Client: What is the target?

Consultant: A HAD-IA family hydrolase from Chloroflexota, possibly just one domain. The binding effects we discuss are computed, as are the structures; nothing is measured.

Client: The target sequence is: MPTLKLLIFDWGDTVMAELPDFVGKMVDAPHVEALPGIGAALAELQPHYRMVLASNANLSGPADIRAALHRVNLDAYFEAFFASSVMGAAKPDPAFFEIVLRECGCVAHEAACIGDTFEKDIIGGKQAGLRAIWYNWKNAIIPADSMLRPDATIIHHDELAAAVHRLAHA

Our starting nanobody, numbered sequentially, is: QVQLQESGGGLVQAGGSLRLSCAASGSGFRFDNMGWYRQAPGKEREFVAAIFTDGRTNYADSVKGRFTISRDNAKNTVYLQMNSLKPEDTAVYYCAVFLGLIFSPDYWGQGTQVTVSS

Co-folded model of the target and the binder:
Amino acid sequence: MPTLKLLIFDWGDTVMAELPDFVGKMVDAPHVEALPGIGAALAELQPHYRMVLASNANLSGPADIRAALHRVNLDAYFEAFFASSVMGAAKPDPAFFEIVLRECGCVAHEAACIGDTFEKDIIGGKQAGLRAIWYNWKNAIIPADSMLRPDATIIHHDELAAAVHRLAHA
Amino acid sequence: QVQLQESGGGLVQAGGSLRLSCAASGSGFRFDNMGWYRQAPGKEREFVAAIFTDGRTNYADSVKGRFTISRDNAKNTVYLQMNSLKPEDTAVYYCAVFLGLIFSPDYWGQGTQVTVSS
């Protein structure tokens, strides 16, 4: 029975909506928003799992990410914030997830990643030995020849807590 | 903003002990991961010890068994108990908060001098 202890969340288009027309750090944008249903999902998950945020952000550092989450009242759910801008590695390189696991004191089978980008989050997470939940709100198609598949796929965050609990008890 | 204030540094004989304190304040601090780092003259700042929000600790090899990091959440204070001090431990000791990477802290204190004489 694999013990799931740690959830590693992608930031953009997973927790907070990306801002395609804004140049700069998300924390400095005039308006920011959380993806629908994420707040309720995090609240339901928080008593059961440690949660961290891990992003390919090139411009935003950890303090910028936390400040942006504070603007949508989600910062308190995450115990740590990881950004490729300071890590020396980026998704889908498995070294990215290996750094996060080391910093969190977890091994790969104790963690699941949640993200919207199949190649970066799902392939990257699976190659690092994590379980992976694909937040496929854009209805993207898995390449026919992909050897790696998500352990669960959700379209709405109201499905997230159930998907995590199923992986934890499978 | 997180503000960090170190205290407890000073001059001590080799083999002696010191206890450093770091009081944290500000709207951003709430059970953050914290650590101690040090910088000897002419050297780069190096990691000493960390304590995570869940109570886990991590130590540099050079201080394992001699130094103990702890925290008092009621006082928003982190401590470094330094025993069996050596002249090589002479440095400015900095308290820091790391939001992600232990080697890339996000907020720093002002530092406190520790001098260990032979």
């Amino acid at each position: 029975m694999p013990t799931l202890k740690l959830l590693i969340f992608d930031w953009g288009d997973t927790v907070m909506a990306e801002l395609p027309d804004f140049v700069g750090k998300m924390v400095d944008a005039p308006h920011v928003e959380a993806l629908p249903g994420i707040g309720a999902a995090l609240a339901e998950l928080q008593p059961h799992y440690r949660m961290v945020l891990a992003s390919n952000a090139n411009l935003s550092g950890p303090a910028d990410i936390r400040a942006a989450l504070h603007r949508v009242n989600l910062d308190a759910y995450f115990e740590a914030f990881f950004a490729s801008s300071v890590m020396g590695a980026a998704k889908p390189d498995p070294a990215f997830f290996e750094i996060v696991l080391r910093e969190c004191g977890c091994v790969a089978h104790e963690a699941a990643c949640i993200g919207d980008t199949f190649e970066k989050d799902i392939i990257g997470g699976k190659q690092a030995g994590l379980r992976a939940i694909w937040y496929n709100w854009k209805n993207a198609i898995i390449p026919a020849d992909s050897m790696l598949r998500p352990d669960a796929t959700i379209i709405h965050h109201d499905e997230l807590a159930a998907a995590v609990h199923r992986l934890a008890h499978a | 903003q997180v503000q960090l204030q170190e205290s407890g540094g000073g001059l001590v004989q080799a083999g002696g002990s010191l206890r450093l304190s770091c009081a944290a304040s500000g709207s951003g601090f709430r059970f953050d991961n914290m650590g101690w780092y040090r910088q000897a003259p002419g050297k780069e700042r190096e990691f000493v010890a960390a304590i995570f929000t869940d109570g886990r600790t991590n130590y540099a090899d050079s201080v394992k068994g001699r130094f103990t990091i702890s925290r008092d959440n009621a006082k928003n204070t982190v401590y470094l108990q330094m025993n069996s001090l050596k002249p090589e431990d002479t440095a400015v000791y900095y308290c820091a908060v790391f939001l992600g990477l232990i080697f890339s802290p996000d907020y720093w204190g002002q530092g406190t001098q520790v001098t260990v004489s032979s």

Where is the site?

Consultant: It spans the target's A80–F82 strand, helices bearing P62, A63, R66 and E103, and loops including E79, V86 and M87.

Client: What do the binder swaps D to Y at position 32, D to N at 54 and L to F at 101 do to affinity?

Consultant: They lower predicted affinity sharply, leaving no reliable placement. Originally, D32 forms a salt bridge with target R66, D54 grazes target R50, and L101 nestles against target F82, V86, M87 and E103. Lost charge pairing or extra bulk could be responsible.

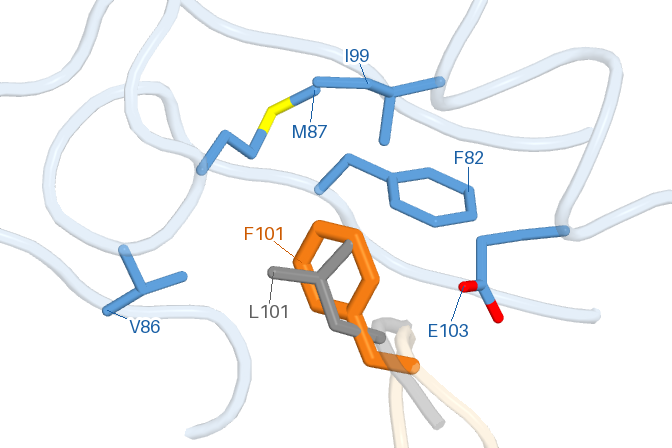
L to F at position 101 near target F82, V86, M87 and E103, with old side chains gray, new orange and target residues blue. Here and below, any dashes link polar atoms that lie close in one sampled model; the discussion ignores those that don't recur across predictions.

Client: Briefly: F to P at position 52, D to N at 54, D to E at 106, and binding?

Consultant: Predicted binding improves, making this the current lead. Position 52 loses its faint touch on target E103, while N54 settles against target R50 and the longer E106 reaches target P62. Binder R30 and N33 gain hydrogen bonds to the target backbone at A76 and E79, respectively. The D32 salt bridge goes, as does binder R56's like-charge encounter with target R50. No single swap can claim credit.

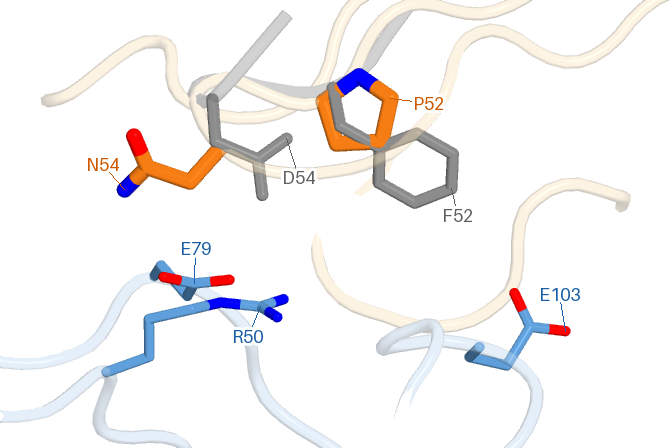
D to N at position 54 and F to P at 52, with target R50, E79 and E103.

Client: Is a variant with R to H at position 30, N to G at 33 and G to K at 100 worse than the current lead?

Consultant: Yes, it is predicted to be far worse, with no dependable binding arrangement. The swaps replace both residues that just gained hydrogen bonds, and lysine may crowd the target strand that G100 skims.

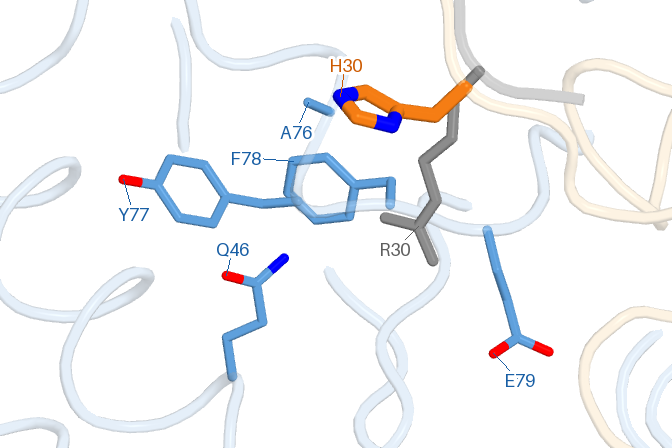
R to H at position 30, overlaid on the earlier pose near target A76 and E79.

Client: Would you expect P to F at position 52, T to S at 53 and I to V at 102 to loosen the hold?

Consultant: No, the modelled hold tightens, and this becomes the current lead. Restored F52 brushes target E103, and S53 newly brushes target E79. V102 keeps isoleucine's backbone hydrogen bond to target E103, while binder R56 gains a bond to that residue's backbone, which may help.

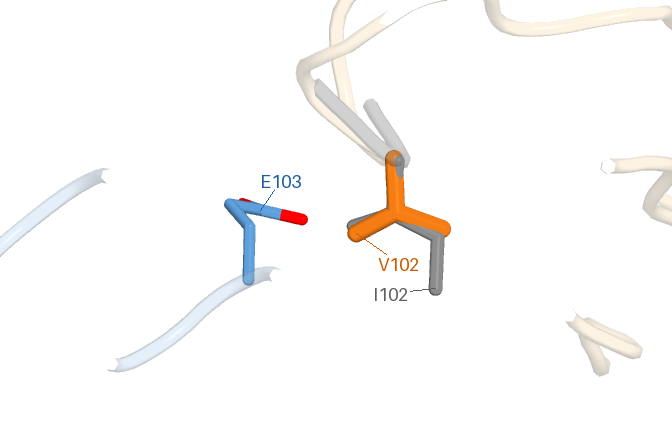
I to V at position 102 beside target E103.

Client: Rate G to E at position 100, V to A at 102 and Y to F at 107.

Consultant: Very harmful to predicted binding, most likely; no convincing complex emerges. Glutamate brings bulk and charge where G100 skims target A80–F82 and E103. Alanine could in principle keep V102's backbone bond, and Y107 only grazes target A63 and R66, so I suspect position 100.

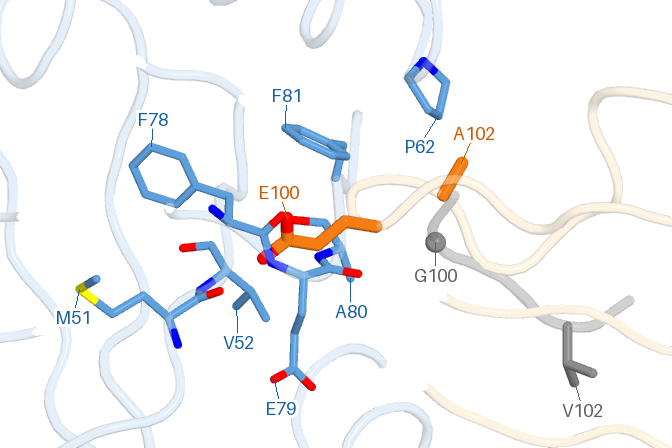
G to E at position 100 and V to A at 102, overlaid on the earlier pose near target E79, A80 and F81.

Client: What do R to S at position 30, D to Y at 32 and E to D at 106 do to affinity?

Consultant: Predicted affinity falls steeply. S30 loses arginine's contact with target A76 and its backbone bond to target R66, and the shorter D106 hardly reaches target P62. Y32 now leans on target R66 and binder F31 on target A76, apparently without compensating.

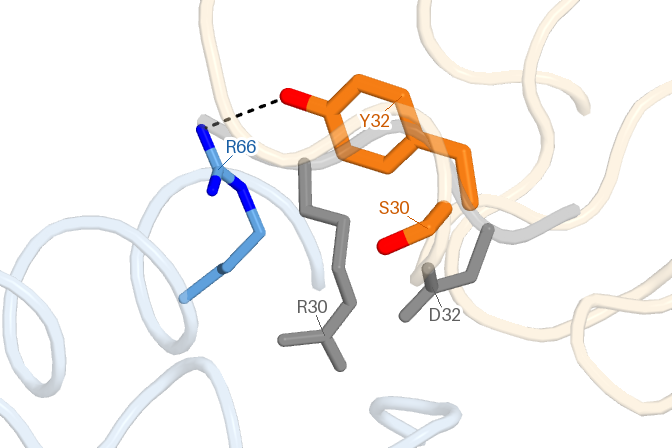
R to S at position 30 and D to Y at 32 near target R66, with the old binder overlaid on the new pose.

Client: Briefly: N to G at position 54, L to A at 99, Y to F at 107, and binding?

Consultant: Predicted binding is badly impaired, with placement uncertain. N54 and Y107 make only light contacts, but binder L99 lies against target P62, A63 and R66 and pairs backbones with target F81. Alanine plausibly leaves that patch underfilled.

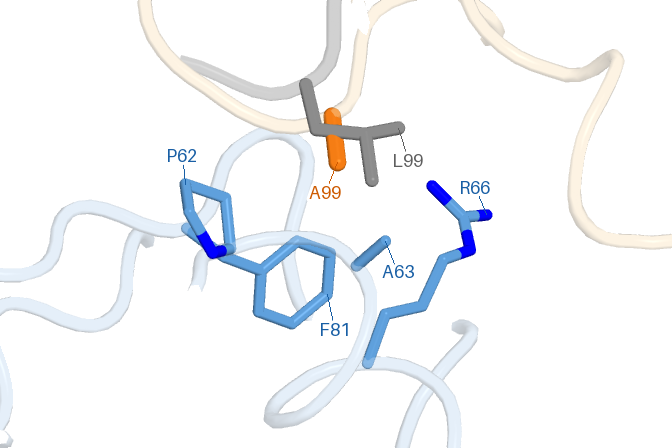
L to A at position 99, with target P62, A63, R66 and F81.

Client: Is a variant with G to D at position 28 and G to L at 100 worse than the current lead?

Consultant: Yes, far worse in the predictions, which cannot position it reliably. G28 just brushes target H70, and G100 skirts the target strand. Either spot may need glycine's smallness or flexibility.

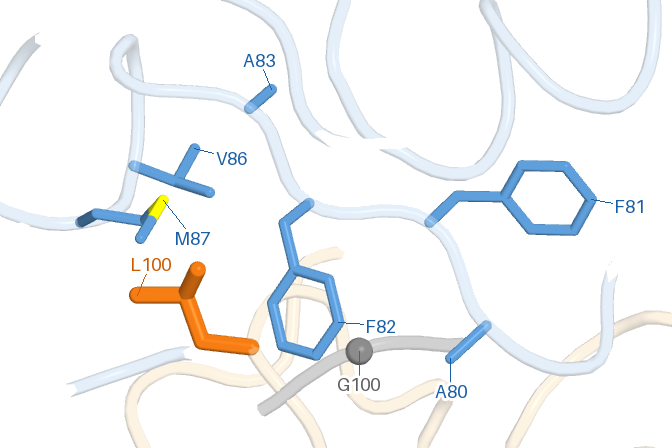
G to L at position 100 beside target A80, F81 and F82.

Client: Would you expect G to E at position 100, E to N at 106 and Y to F at 107 to loosen the hold?

Consultant: Yes, the modelled hold loosens greatly, with no trustworthy fit. The swaps enlarge position 100 again, shorten the side chain meeting target P62, and remove Y107's hydroxyl near target A63 and R66. Their effects cannot be separated.

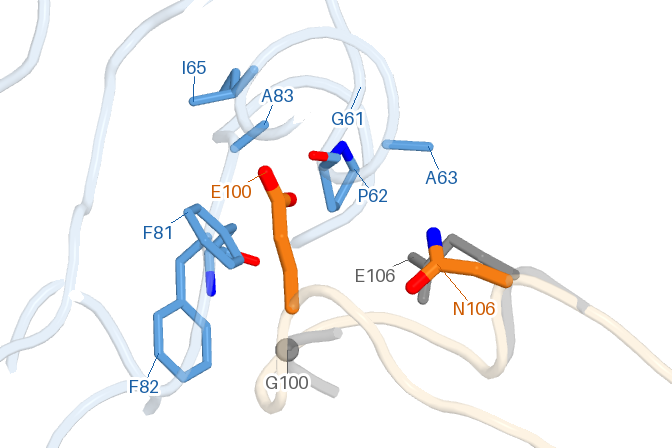
G to E at position 100 and E to N at 106, overlaid on the earlier pose near target P62, A63 and F81.

Client: Rate F to Q at position 29 and F to S at 103.

Consultant: Most likely beneficial to predicted binding; this is now the current lead. F29 only grazes target R66, whereas Q29 hydrogen-bonds to it, and an amide oxygen suits arginine's donor groups. Binder position 103 has no consistent contact before or after, so contacts cannot explain any contribution from it.

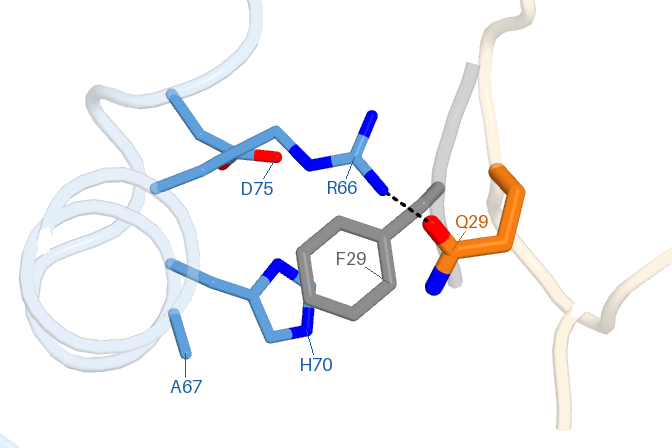
F to Q at position 29, with target R66, A67, H70 and D75.

Client: What do R to Y at position 56, L to F at 99 and V to Y at 102 do to affinity?

Consultant: They cut predicted affinity drastically, leaving the docking unresolved. Though near the like-charged target R50, binder R56 bonds to target E103's backbone and rests against G105. Tyrosine may not reproduce that, and rings at binder positions 99 and 102 could disturb their backbone bonds.

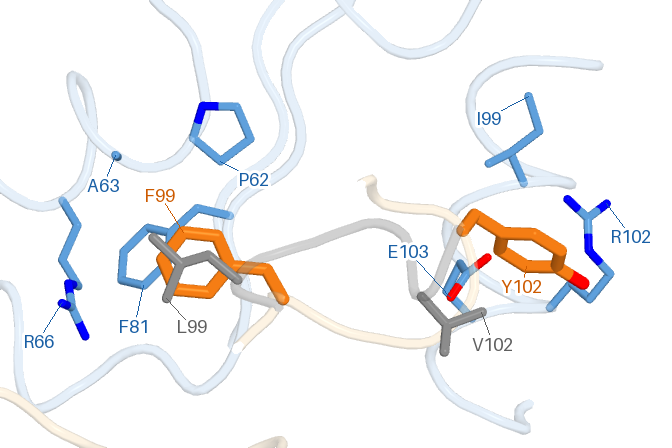
L to F at position 99 and V to Y at 102, overlaid on the earlier pose near target P62, R66, F81 and E103.

Client: Briefly: N to Y at position 33, R to T at 56, G to L at 100, and binding?

Consultant: Predicted binding suffers heavily, and no credible placement appears. N33's bond to target E79 is at risk, threonine probably cannot match R56's reach to target E103, and leucine may crowd target F81 and F82.

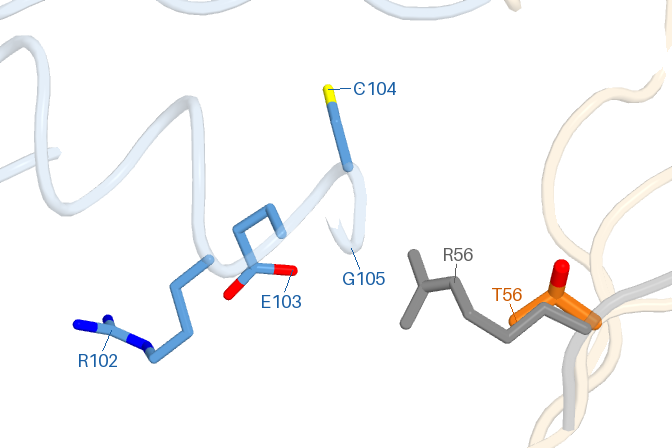
R to T at position 56, overlaid on the earlier pose near target E103, C104 and G105.

Client: Is a variant with N to R at position 54, L to P at 99 and Y to F at 107 worse than the current lead?

Consultant: Yes, it is predicted to be much worse, without a well-defined complex. Proline lacks a backbone NH, which could break binder L99's pairing with target F81. Arginine at 54 might also repel target R50.

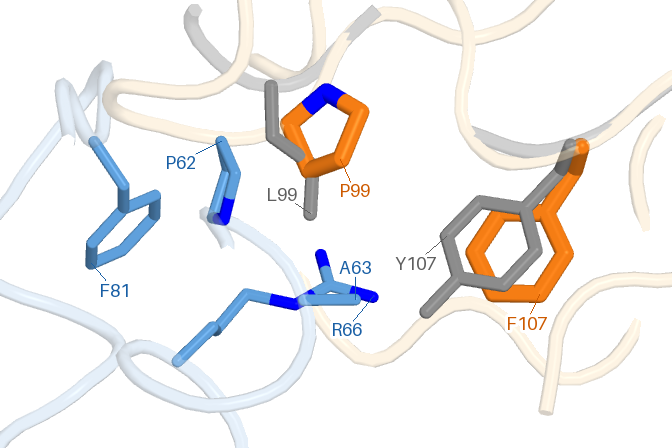
L to P at position 99 and Y to F at 107, overlaid on the earlier pose near target P62, A63, R66 and F81.

Client: Would you expect N to F at position 54, L to F at 99 and L to S at 101 to loosen the hold?

Consultant: Yes, the modelled hold loosens, less drastically, and the binder shifts. F99 keeps leucine's contacts, so a ring can fit there. F54 moves from target R50 to Y77 and E79, and binder R56 gains a salt bridge with target E79. However, S101 trades leucine's hydrophobic contacts for a hydrogen bond to target E103, and binder E106 leaves target P62. Those losses probably outweigh the gains.

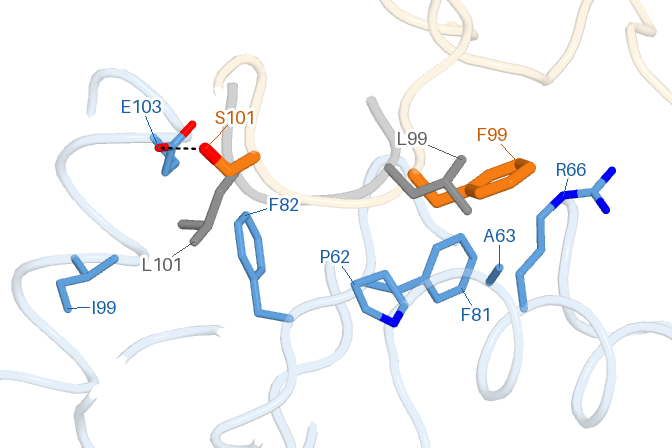
L to F at position 99 and L to S at 101, with target P62, R66, F81, F82 and E103.

Client: Rate N to Y at position 33, F to H at 52 and E to S at 106.

Consultant: Most likely very harmful to predicted binding, with no secure placement. Beforehand, N33 bonds to target E79, F52 brushes target E103, and E106 meets target P62. Tyrosine may be too bulky and serine too short.

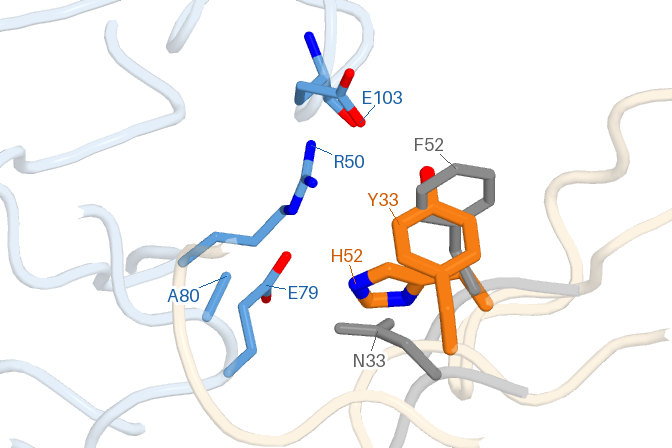
N to Y at position 33 and F to H at 52, overlaid on the earlier pose near target R50, E79 and E103.

Client: Which design comes out best?

Consultant: The lead from round ten, predicted to bind far better than the start, with a confidently modelled interface. It carries the new residues Q29, S53, N54, V102, S103 and E106.

Its sequence is: QVQLQESGGGLVQAGGSLRLSCAASGSGQRFDNMGWYRQAPGKEREFVAAIFSNGRTNYADSVKGRFTISRDNAKNTVYLQMNSLKPEDTAVYYCAVFLGLVSSPEYWGQGTQVTVSS

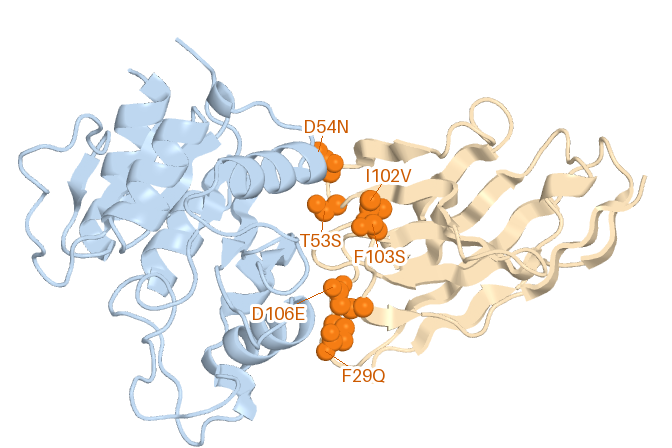
The final complex, target pale blue and binder pale orange, with side chains differing from the start as orange spheres.

Client: What does this target want from a binder?

Consultant: The predictions favor a CDR3 with hydrophobic leucines at 99 and 101, covering the target's P62–A63–R66 and F82–V86–M87 patches, with glycine between them. Backbone bonds run from binder L99 to target F81 and binder V102 to target E103, while E106 has the length to reach target P62.

Around that core, they favor polar side chains: binder Q29 for target R66, R30 against target A76, and N33 and R56 for the target backbone at E79 and E103.

They disfavor enlarging binder G100, shrinking either leucine, shortening E106, or replacing R30, N33 or R56. Because swaps always come in groups, each position's role remains an inference.